The target is a DUF4351 domain-containing protein from Desulfuromonadaceae, possibly a single domain of a longer protein. The site is a mostly helical surface mixing charged and hydrophobic side chains, and the binder is an antibody Fv.

Target sequence: MKHLTRFGILRLQFLQSCKPELLQEMQHAGALEDHLVSSQRSAEWELDQLIFAGMEEEEAELFILNEYIMA

Starting binder: VH: EVQLVESGGGLVQPGGSLRLSCAASGFTFSSSIMHWVRQAPGKGLEWVASIIISFGITSYADSVKGRFTISADTSKNTAYLQMNSLRAEDTAVYYCARATYKGFDYWGQGTLVTVSS VL: DIQMTQSPSSLSASVGDRVTITCRASQSIYRYLAWYQQKPGKAPKLLIYSYDDLESGVPSRFSGSRSGTDFTLTISSLQPEDFATYYCQQYSSLPITFGQGTKVEIK

The two are predicted to dock like this:
Amino acid sequence: MKHLTRFGILRLQFLQSCKPELLQEMQHAGALEDHLVSSQRSAEWELDQLIFAGMEEEEAELFILNEYIMA
Amino acid sequence: EVQLVESGGGLVQPGGSLRLSCAASGFTFSSSIMHWVRQAPGKGLEWVASIIISFGITSYADSVKGRFTISADTSKNTAYLQMNSLRAEDTAVYYCARATYKGFDYWGQGTLVTVSS
Amino acid sequence: DIQMTQSPSSLSASVGDRVTITCRASQSIYRYLAWYQQKPGKAPKLLIYSYDDLESGVPSRFSGSRSGTDFTLTISSLQPEDFATYYCQQYSSLPITFGQGTKVEIK
């Protein structure tokens, strides 16, 4: 498994716990690593944009978790 | 496929107003970050405005602040740039673009605004 | 505001040459640097994002690198279709800023 940052690890953990069939589909398609990397990079960049725009950090993180991790 | 199509450009007198539209398709518009970028004839790229659509948070370049308003209508998957108090230096091709962690990955074809007396 | 200083403003090179364009950010932009190609009458086209990631469909002769706040676009073997103007862009924070552009002319 390629090195993942926090949001990538959280996405994997969520898929394992809550969407195991989707996880298995991505594994069979050879698409899981790309999905996890894309999810973490989207979450990281957009979190920075929201914080820069003045959103409180905890509020921004909750939105990002719902948008990219727990989707 | 992602598509962005600008419209609403044209010839306008100084002090006039114009509204540009950016019709979007092929992605989830309501959670997107959209930008307007302009390019004067023979010149470089200049960022104009942005909107974080989920929260309605807008930002503007100093050169247009107070005169231009960016907005979005999620029911029509369309972003707008309302341009008031137009000046000759606002003459440019106006592009809309989508921003992601990949930068501005999709751009429209541009719409020309000419401000001339 | 983050200033993007791009050099050179223009260059002329032969087919097959190695071409290097540089861009300096006035402060940290982390990895959020993109390179665009623009041909006359067309919208900019994304080449490279996150300073060294190649966009889908872009030829492998294009590459990007970073040293601190100094960023480089390299074309390893210039082709006739690479005649264009190139822009760097920071997309870390507002206001979004671009370099002034580099016009590449093919001899």

HC and LC mark the binder's heavy and light chains, each numbered sequentially, and residues without a prefix are the target's. All structures, and all verdicts on whether binding rises, falls or holds, are computed rather than measured.

## Step 1

Problem: In CDR-H2, HC F55 rests against L50, M55 and F63, and HC I57 against A53. What do HC F55I and HC I57Y do?

Solution: The variant is predicted to bind much more weakly than the start. HC Y57 keeps A53, but HC I55 no longer reaches F63, and HC A99 loses W45. Thinner packing may be responsible, though neither edit is tested alone.

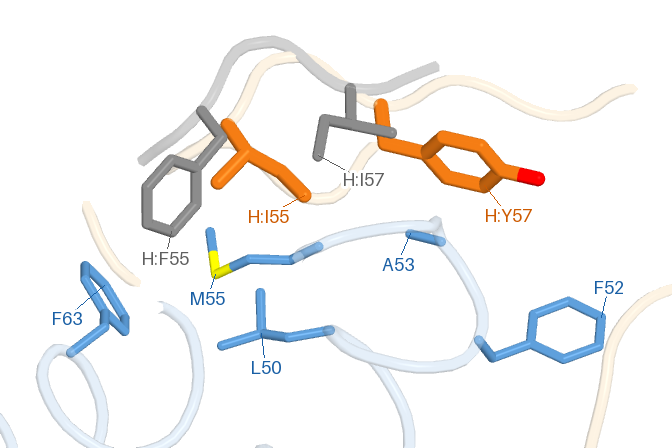
HC F55I and HC I57Y near L50, A53, M55 and F63, with old side chains gray, new ones orange and target residues blue. Dashes in these pictures mark polar contacts in a single prediction; a bond that most other predictions lack is treated as absent in the text.

## Step 2

Problem: HC F55 covers the same hydrophobic patch, LC Y32 lies against W45, and framework residue LC Y49 grazes R41. What follows from HC F55L, LC Y32F and LC Y49Q?

Solution: Predicted binding is much weaker, and no reliable pose emerges. Two aromatic rings and a hydroxyl go together, so the cause stays open.

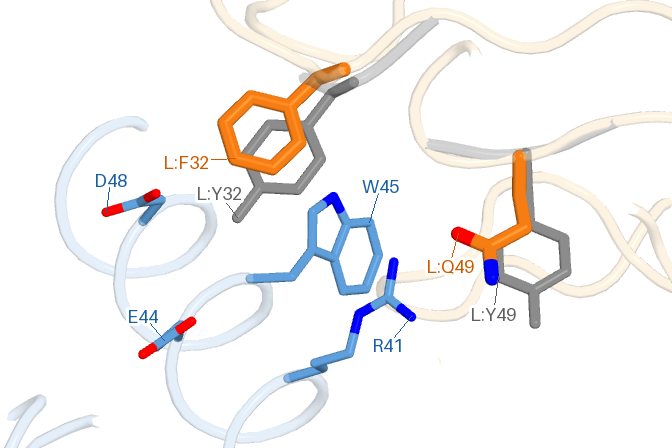
LC Y32F and LC Y49Q, laid onto the earlier pose, near R41 and W45.

## Step 3

Problem: HC I57 touches A53. In CDR-L3, LC S92 makes a backbone hydrogen bond to Q49, while LC S93 and LC L94 touch F52. How do HC I57Y, LC S92H, LC S93M and LC L94F fare?

Solution: This variant is predicted to bind more tightly and becomes the best design so far. LC H92 keeps the hydrogen bond and joins LC M93 against F52, while LC F94 only brushes Q49. HC Y57 stays on A53, and HC F55 trades F63 for A53. Larger side chains plausibly cover the F52 ring better than serines do, but the four edits share the credit.

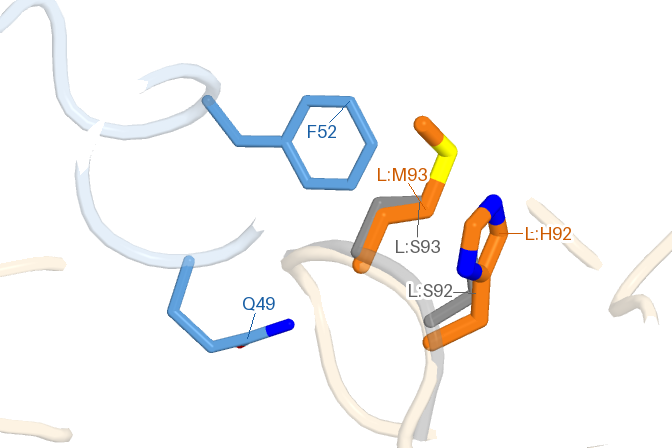
LC S92H and LC S93M beside Q49 and F52.

## Step 4

Problem: LC H92 and LC M93 now both contact F52. What happens with LC H92Y and LC M93I?

Solution: The pair is predicted to bind more weakly. Both new residues still meet F52 and the backbone bond to Q49 survives, so the contacts do not explain the drop.

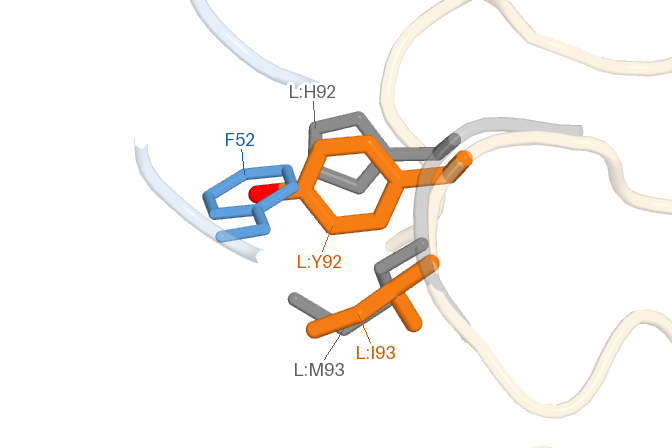
LC H92Y and LC M93I beside F52.

## Step 5

Problem: LC Y32 in CDR-L1 lies against W45, and LC D53 in CDR-L2 forms a salt bridge with R41. What is the effect of LC Y32R and LC D53E?

Solution: Much weaker binding is predicted. LC E53 keeps the bridge, and LC R32 touches W45 while adding a bridge to D48. A flexible arginine may be a poor substitute for a ring beside tryptophan, although the longer acid could also contribute.

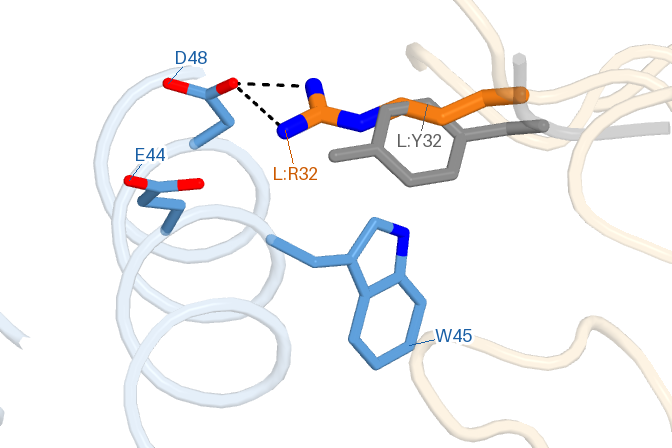
LC Y32R near W45 and D48.

## Step 6

Problem: HC S31 in CDR-H1 sits at the edge of E46 and E67, LC D53 pairs with R41, and LC Y91 contacts W45 by packing and a backbone hydrogen bond. What about HC S31P, LC D53L and LC Y91S?

Solution: The variant is predicted to bind far more weakly and has no dependable pose. Losing the charge facing R41, losing a ring at W45 or constraining the loop with proline could each matter.

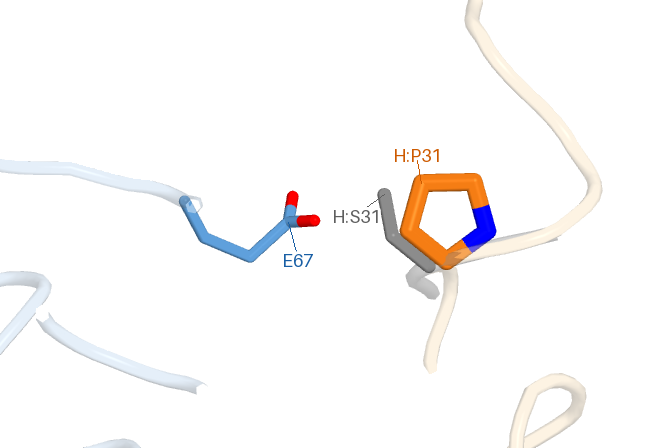
HC S31P, laid onto the earlier pose, near E67.

## Step 7

Problem: HC I52 touches Q49 and HC Y57 touches A53. In CDR-H3, HC A99 meets W45 and HC Y101 spans R41, S42 and W45. How does the design respond to HC I52H, HC Y57F, HC A99I and HC Y101I?

Solution: Modelled binding falls steeply, and the binder cannot be placed with confidence. Isoleucine may lack the tyrosine's reach along the helix, but four simultaneous edits obscure the cause.

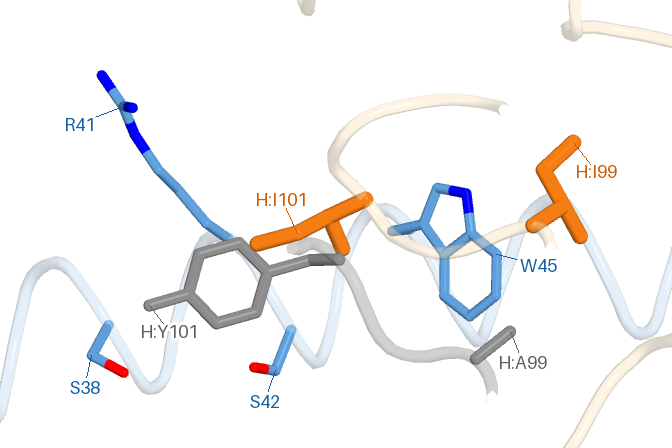
HC Y101I and HC A99I near S38, R41, S42 and W45.

## Step 8

Problem: HC Y101 lies along R41, S42 and W45, and LC S50 hydrogen-bonds to R41. What comes of HC Y101Q and LC S50R?

Solution: The result is predicted to bind much more weakly, in a different pose. HC Q101 grazes R6, and LC R50 pairs with E61 while sitting near the like charge of R6. Removing the ring and putting a positive charge beside R41 probably makes the original site less attractive.

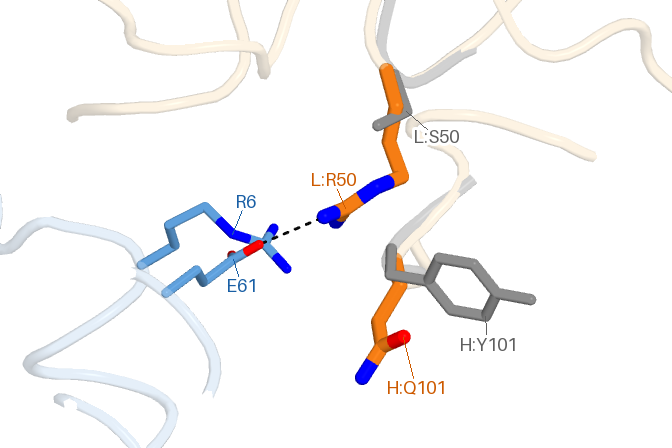
HC Y101Q and LC S50R near R6 and E61, with the old binder laid onto the new pose.

## Step 9

Problem: HC S31 makes only slight contact with E46 and E67, and HC I52 rests on Q49. What do HC S31R and HC I52R bring?

Solution: Tighter binding is predicted, making this the best design so far. HC R31 forms a salt bridge with E67 and hydrogen-bonds to its backbone. HC R52 bridges E46 and E67, lies against F63 and hydrogen-bonds to Y68. Nearby, HC F55 returns from A53 to F63. Long, positive side chains appear to suit this acidic patch, though their separate shares are unknown.

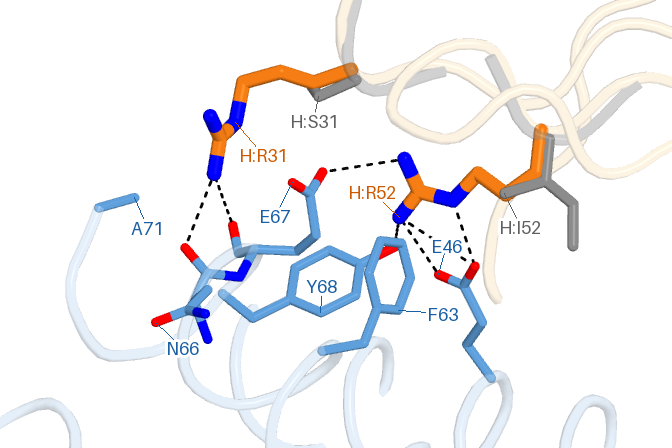
HC I52R and HC S31R near E46, F63, E67 and Y68, with the old binder laid onto the new pose.

## Step 10

Problem: HC Y101 now also reaches S38. LC Y32 touches W45, LC S50 bonds to R41, and LC I96 skims Q49. What results from HC Y101V, LC Y32F, LC S50N and LC I96T?

Solution: Binding is predicted to be far weaker, with no trustworthy pose. Valine probably covers too little of the helix, but the other edits may add to the loss.

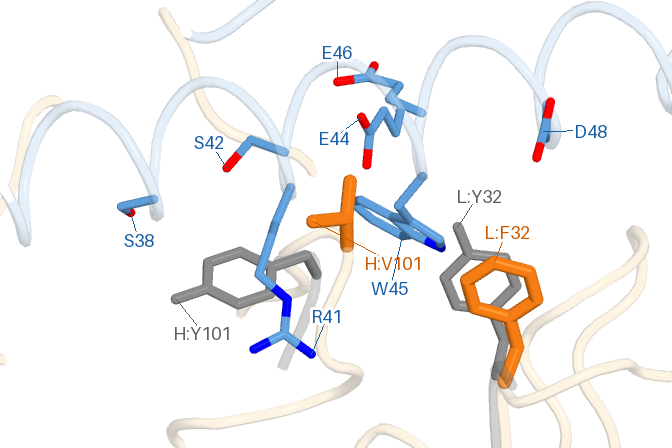
HC Y101V and LC Y32F, laid onto the earlier pose, near S38, R41, S42 and W45.

## Step 11

Problem: HC S54 lightly touches F63 and E67, and HC F55 sits against M55 and F63. How do HC S54H and HC F55D turn out?

Solution: The variant is predicted to bind much more weakly, and its placement is uncertain. Aspartate likely fits poorly on a hydrophobic patch close to acidic E67, and histidine may crowd the loop.

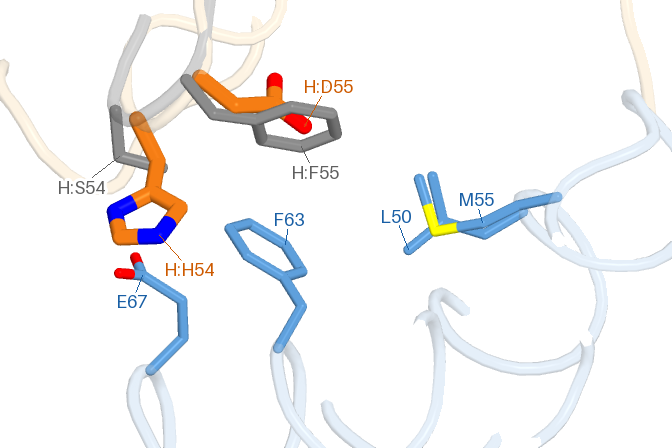
HC F55D and HC S54H, laid onto the earlier pose, near M55, F63 and E67.

## Step 12

Problem: HC R52 engages E46, F63, E67 and Y68, while LC Y32 lies against W45. What changes with HC R52K and LC Y32H?

Solution: Predicted binding weakens greatly. HC K52 keeps the salt bridges but loses the packing and the bond to Y68. LC H32 still meets W45, while LC F94 leaves Q49. Arginine's flat, hydrogen-bonding end may offer more than charge, though the smaller ring at LC 32 could also be costly.

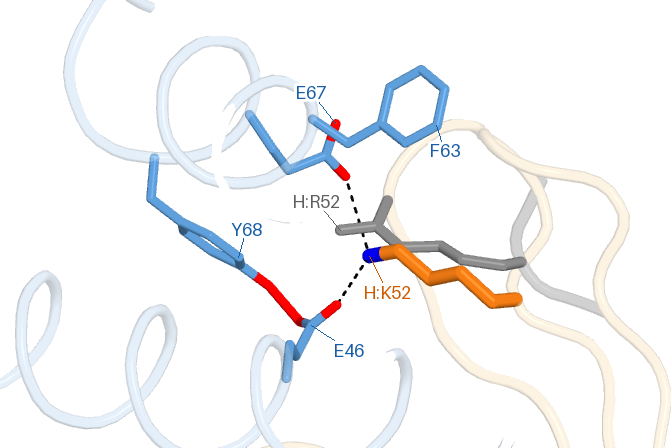
HC R52K near E46, F63, E67 and Y68.

## Step 13

Problem: HC S54 borders F63 and E67, and HC Y101 stretches from S38 to W45. Where do HC S54R and HC Y101H lead?

Solution: They are predicted to make the design bind much more weakly. HC R54 gains F63 and a salt bridge to E67, but HC R52 loses both, and HC H101 misses S38. The added arginine seems to compete with its neighbour for the same partners.

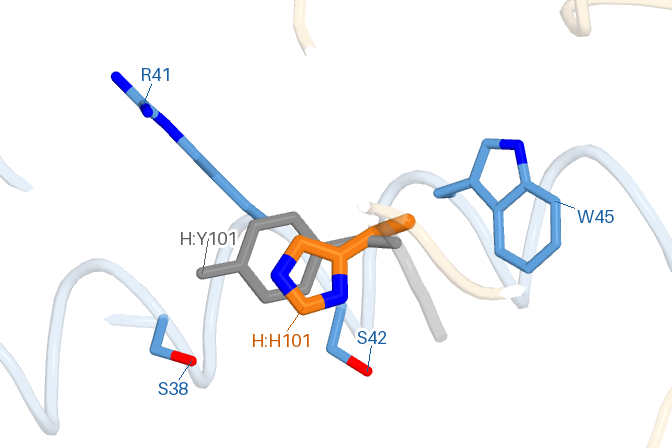
HC Y101H near S38, R41, S42 and W45.

## Step 14

Problem: HC R52 bridges E46 and E67, HC A99 just reaches W45, and LC Y91 packs against W45, with backbone hydrogen bonds to W45 and Q49. What do HC R52Y, HC A99L and LC Y91A produce?

Solution: A large drop in binding is predicted. HC Y52 hydrogen-bonds to E46 and touches L50 but cannot form salt bridges. HC L99 gains packing on W45, while LC A91 keeps only the backbone bond to it, and LC S50 loses R41. The leucine apparently cannot offset the missing charge and ring.

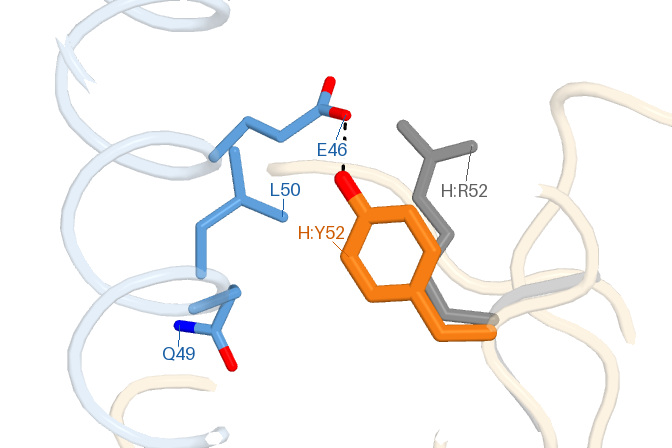
HC R52Y near E46, Q49 and L50, with the old binder laid onto the new pose.

## Step 15

Problem: HC R31 pairs with E67, HC Y57 grazes A53, and LC H92 rests on F52. What is the outcome of HC R31S, HC Y57R and LC H92Y?

Solution: This combination is predicted to bind far more weakly. HC S31 loses the salt bridge, HC R57 only skims L50, A53 and M55, and LC Y92 leaves F52. LC Y32 gains a hydrogen bond to D48, which seemingly does not make up for the losses.

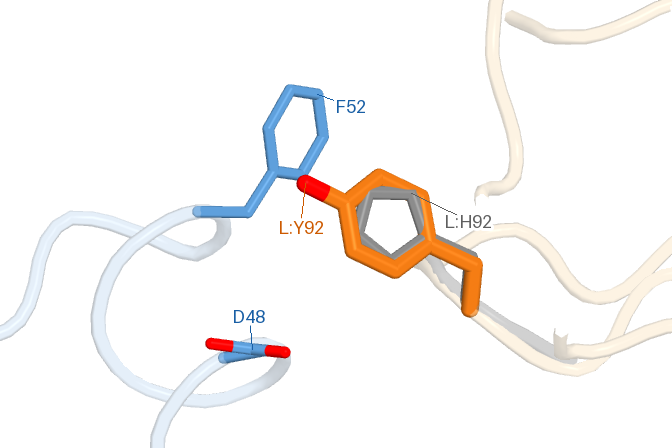
LC H92Y near D48 and F52.

## Step 16

Problem: HC F55 contacts M55 and F63, LC Y30 touches F52, and LC Y51 has no lasting target contact. What happens with HC F55I, LC Y30K and LC Y51F?

Solution: The variant is predicted to bind more tightly and takes over as the best design so far. LC K30 gives up F52 for a salt bridge with D48, HC I55 keeps F63, and LC F51 stays clear of the target. The new charge pair is a plausible but unisolated cause. HC F55I also appears in step 1, where it loses F63, so its effect may depend on its neighbours.

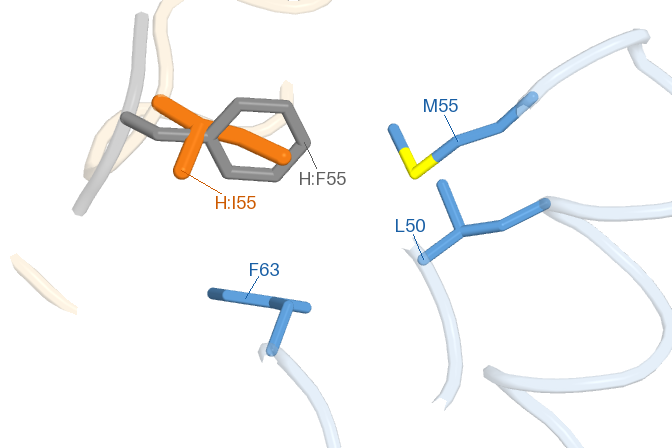
HC F55I near L50, M55 and F63.

## Step 17

Problem: LC H92 lies against F52, and LC F94 now rests on Q49 and A53. How do LC H92Y and LC F94L fare?

Solution: Much weaker binding is expected. LC Y92 touches D48 and F52 and makes a backbone bond to Q49, but LC L94 has no steady contact. The lost phenylalanine may matter, yet LC H92Y features in all three weaker variants that alter position 92, so it is suspect too.

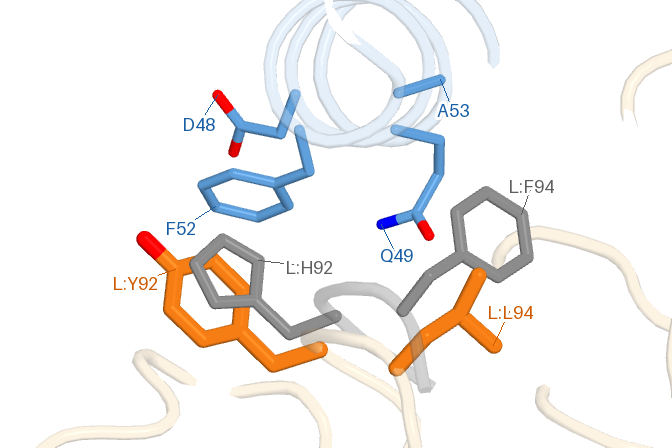
LC H92Y and LC F94L near D48, Q49, F52 and A53.

## Step 18

Problem: HC Y101 covers S38, R41, S42 and W45, LC K30 pairs with D48, and LC S50 bonds to R41. What follows from HC Y101K, LC K30T and LC S50G?

Solution: The variant is predicted to bind more weakly. HC K101 covers the same residues and adds hydrogen bonds to S38 and S42, but LC T30 and LC G50 lose touch with the target. Those lost polar contacts may explain the decline as readily as the lysine does.

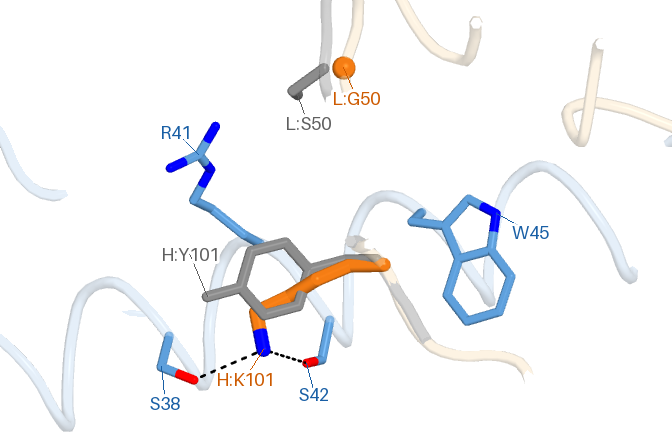
HC Y101K and LC S50G near S38, R41, S42 and W45.

## What the target wants

The overall best is the design from step 16, which also carries the edits of steps 3 and 9. It is predicted to bind much more tightly than the start, with a confidently modelled interface.

Final binder: VH: EVQLVESGGGLVQPGGSLRLSCAASGFTFSRSIMHWVRQAPGKGLEWVASIRISIGYTSYADSVKGRFTISADTSKNTAYLQMNSLRAEDTAVYYCARATYKGFDYWGQGTLVTVSS VL: DIQMTQSPSSLSASVGDRVTITCRASQSIKRYLAWYQQKPGKAPKLLIYSFDDLESGVPSRFSGSRSGTDFTLTISSLQPEDFATYYCQQYHMFPITFGQGTKVEIK

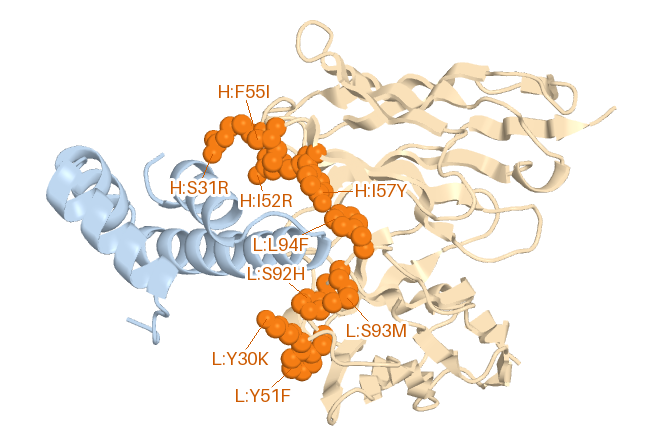
The final complex, with the target pale blue, the binder pale orange and side chains that differ from the start as orange spheres.

The predictions favor positive side chains facing the target's acids: arginine at HC 31 for E67, arginine at HC 52 for E46 and E67, and lysine at LC 30 for D48. Opposite R41, they favor serine at LC 50 and aspartate at LC 53.

Around W45, they favor keeping the tyrosines at HC 101, LC 32 and LC 91. LC H92 and LC M93 cover F52, LC F94 and HC Y57 meet A53, and a hydrophobic residue at HC 55 meets F63.

The predictions argue against an acid at HC 55, an extra arginine at HC 54 or LC 50, and tyrosine at LC 92. Because every step combines edits, these preferences are inferences, and a new salt bridge is no guarantee of tighter predicted binding when it replaces a ring or displaces an existing partner.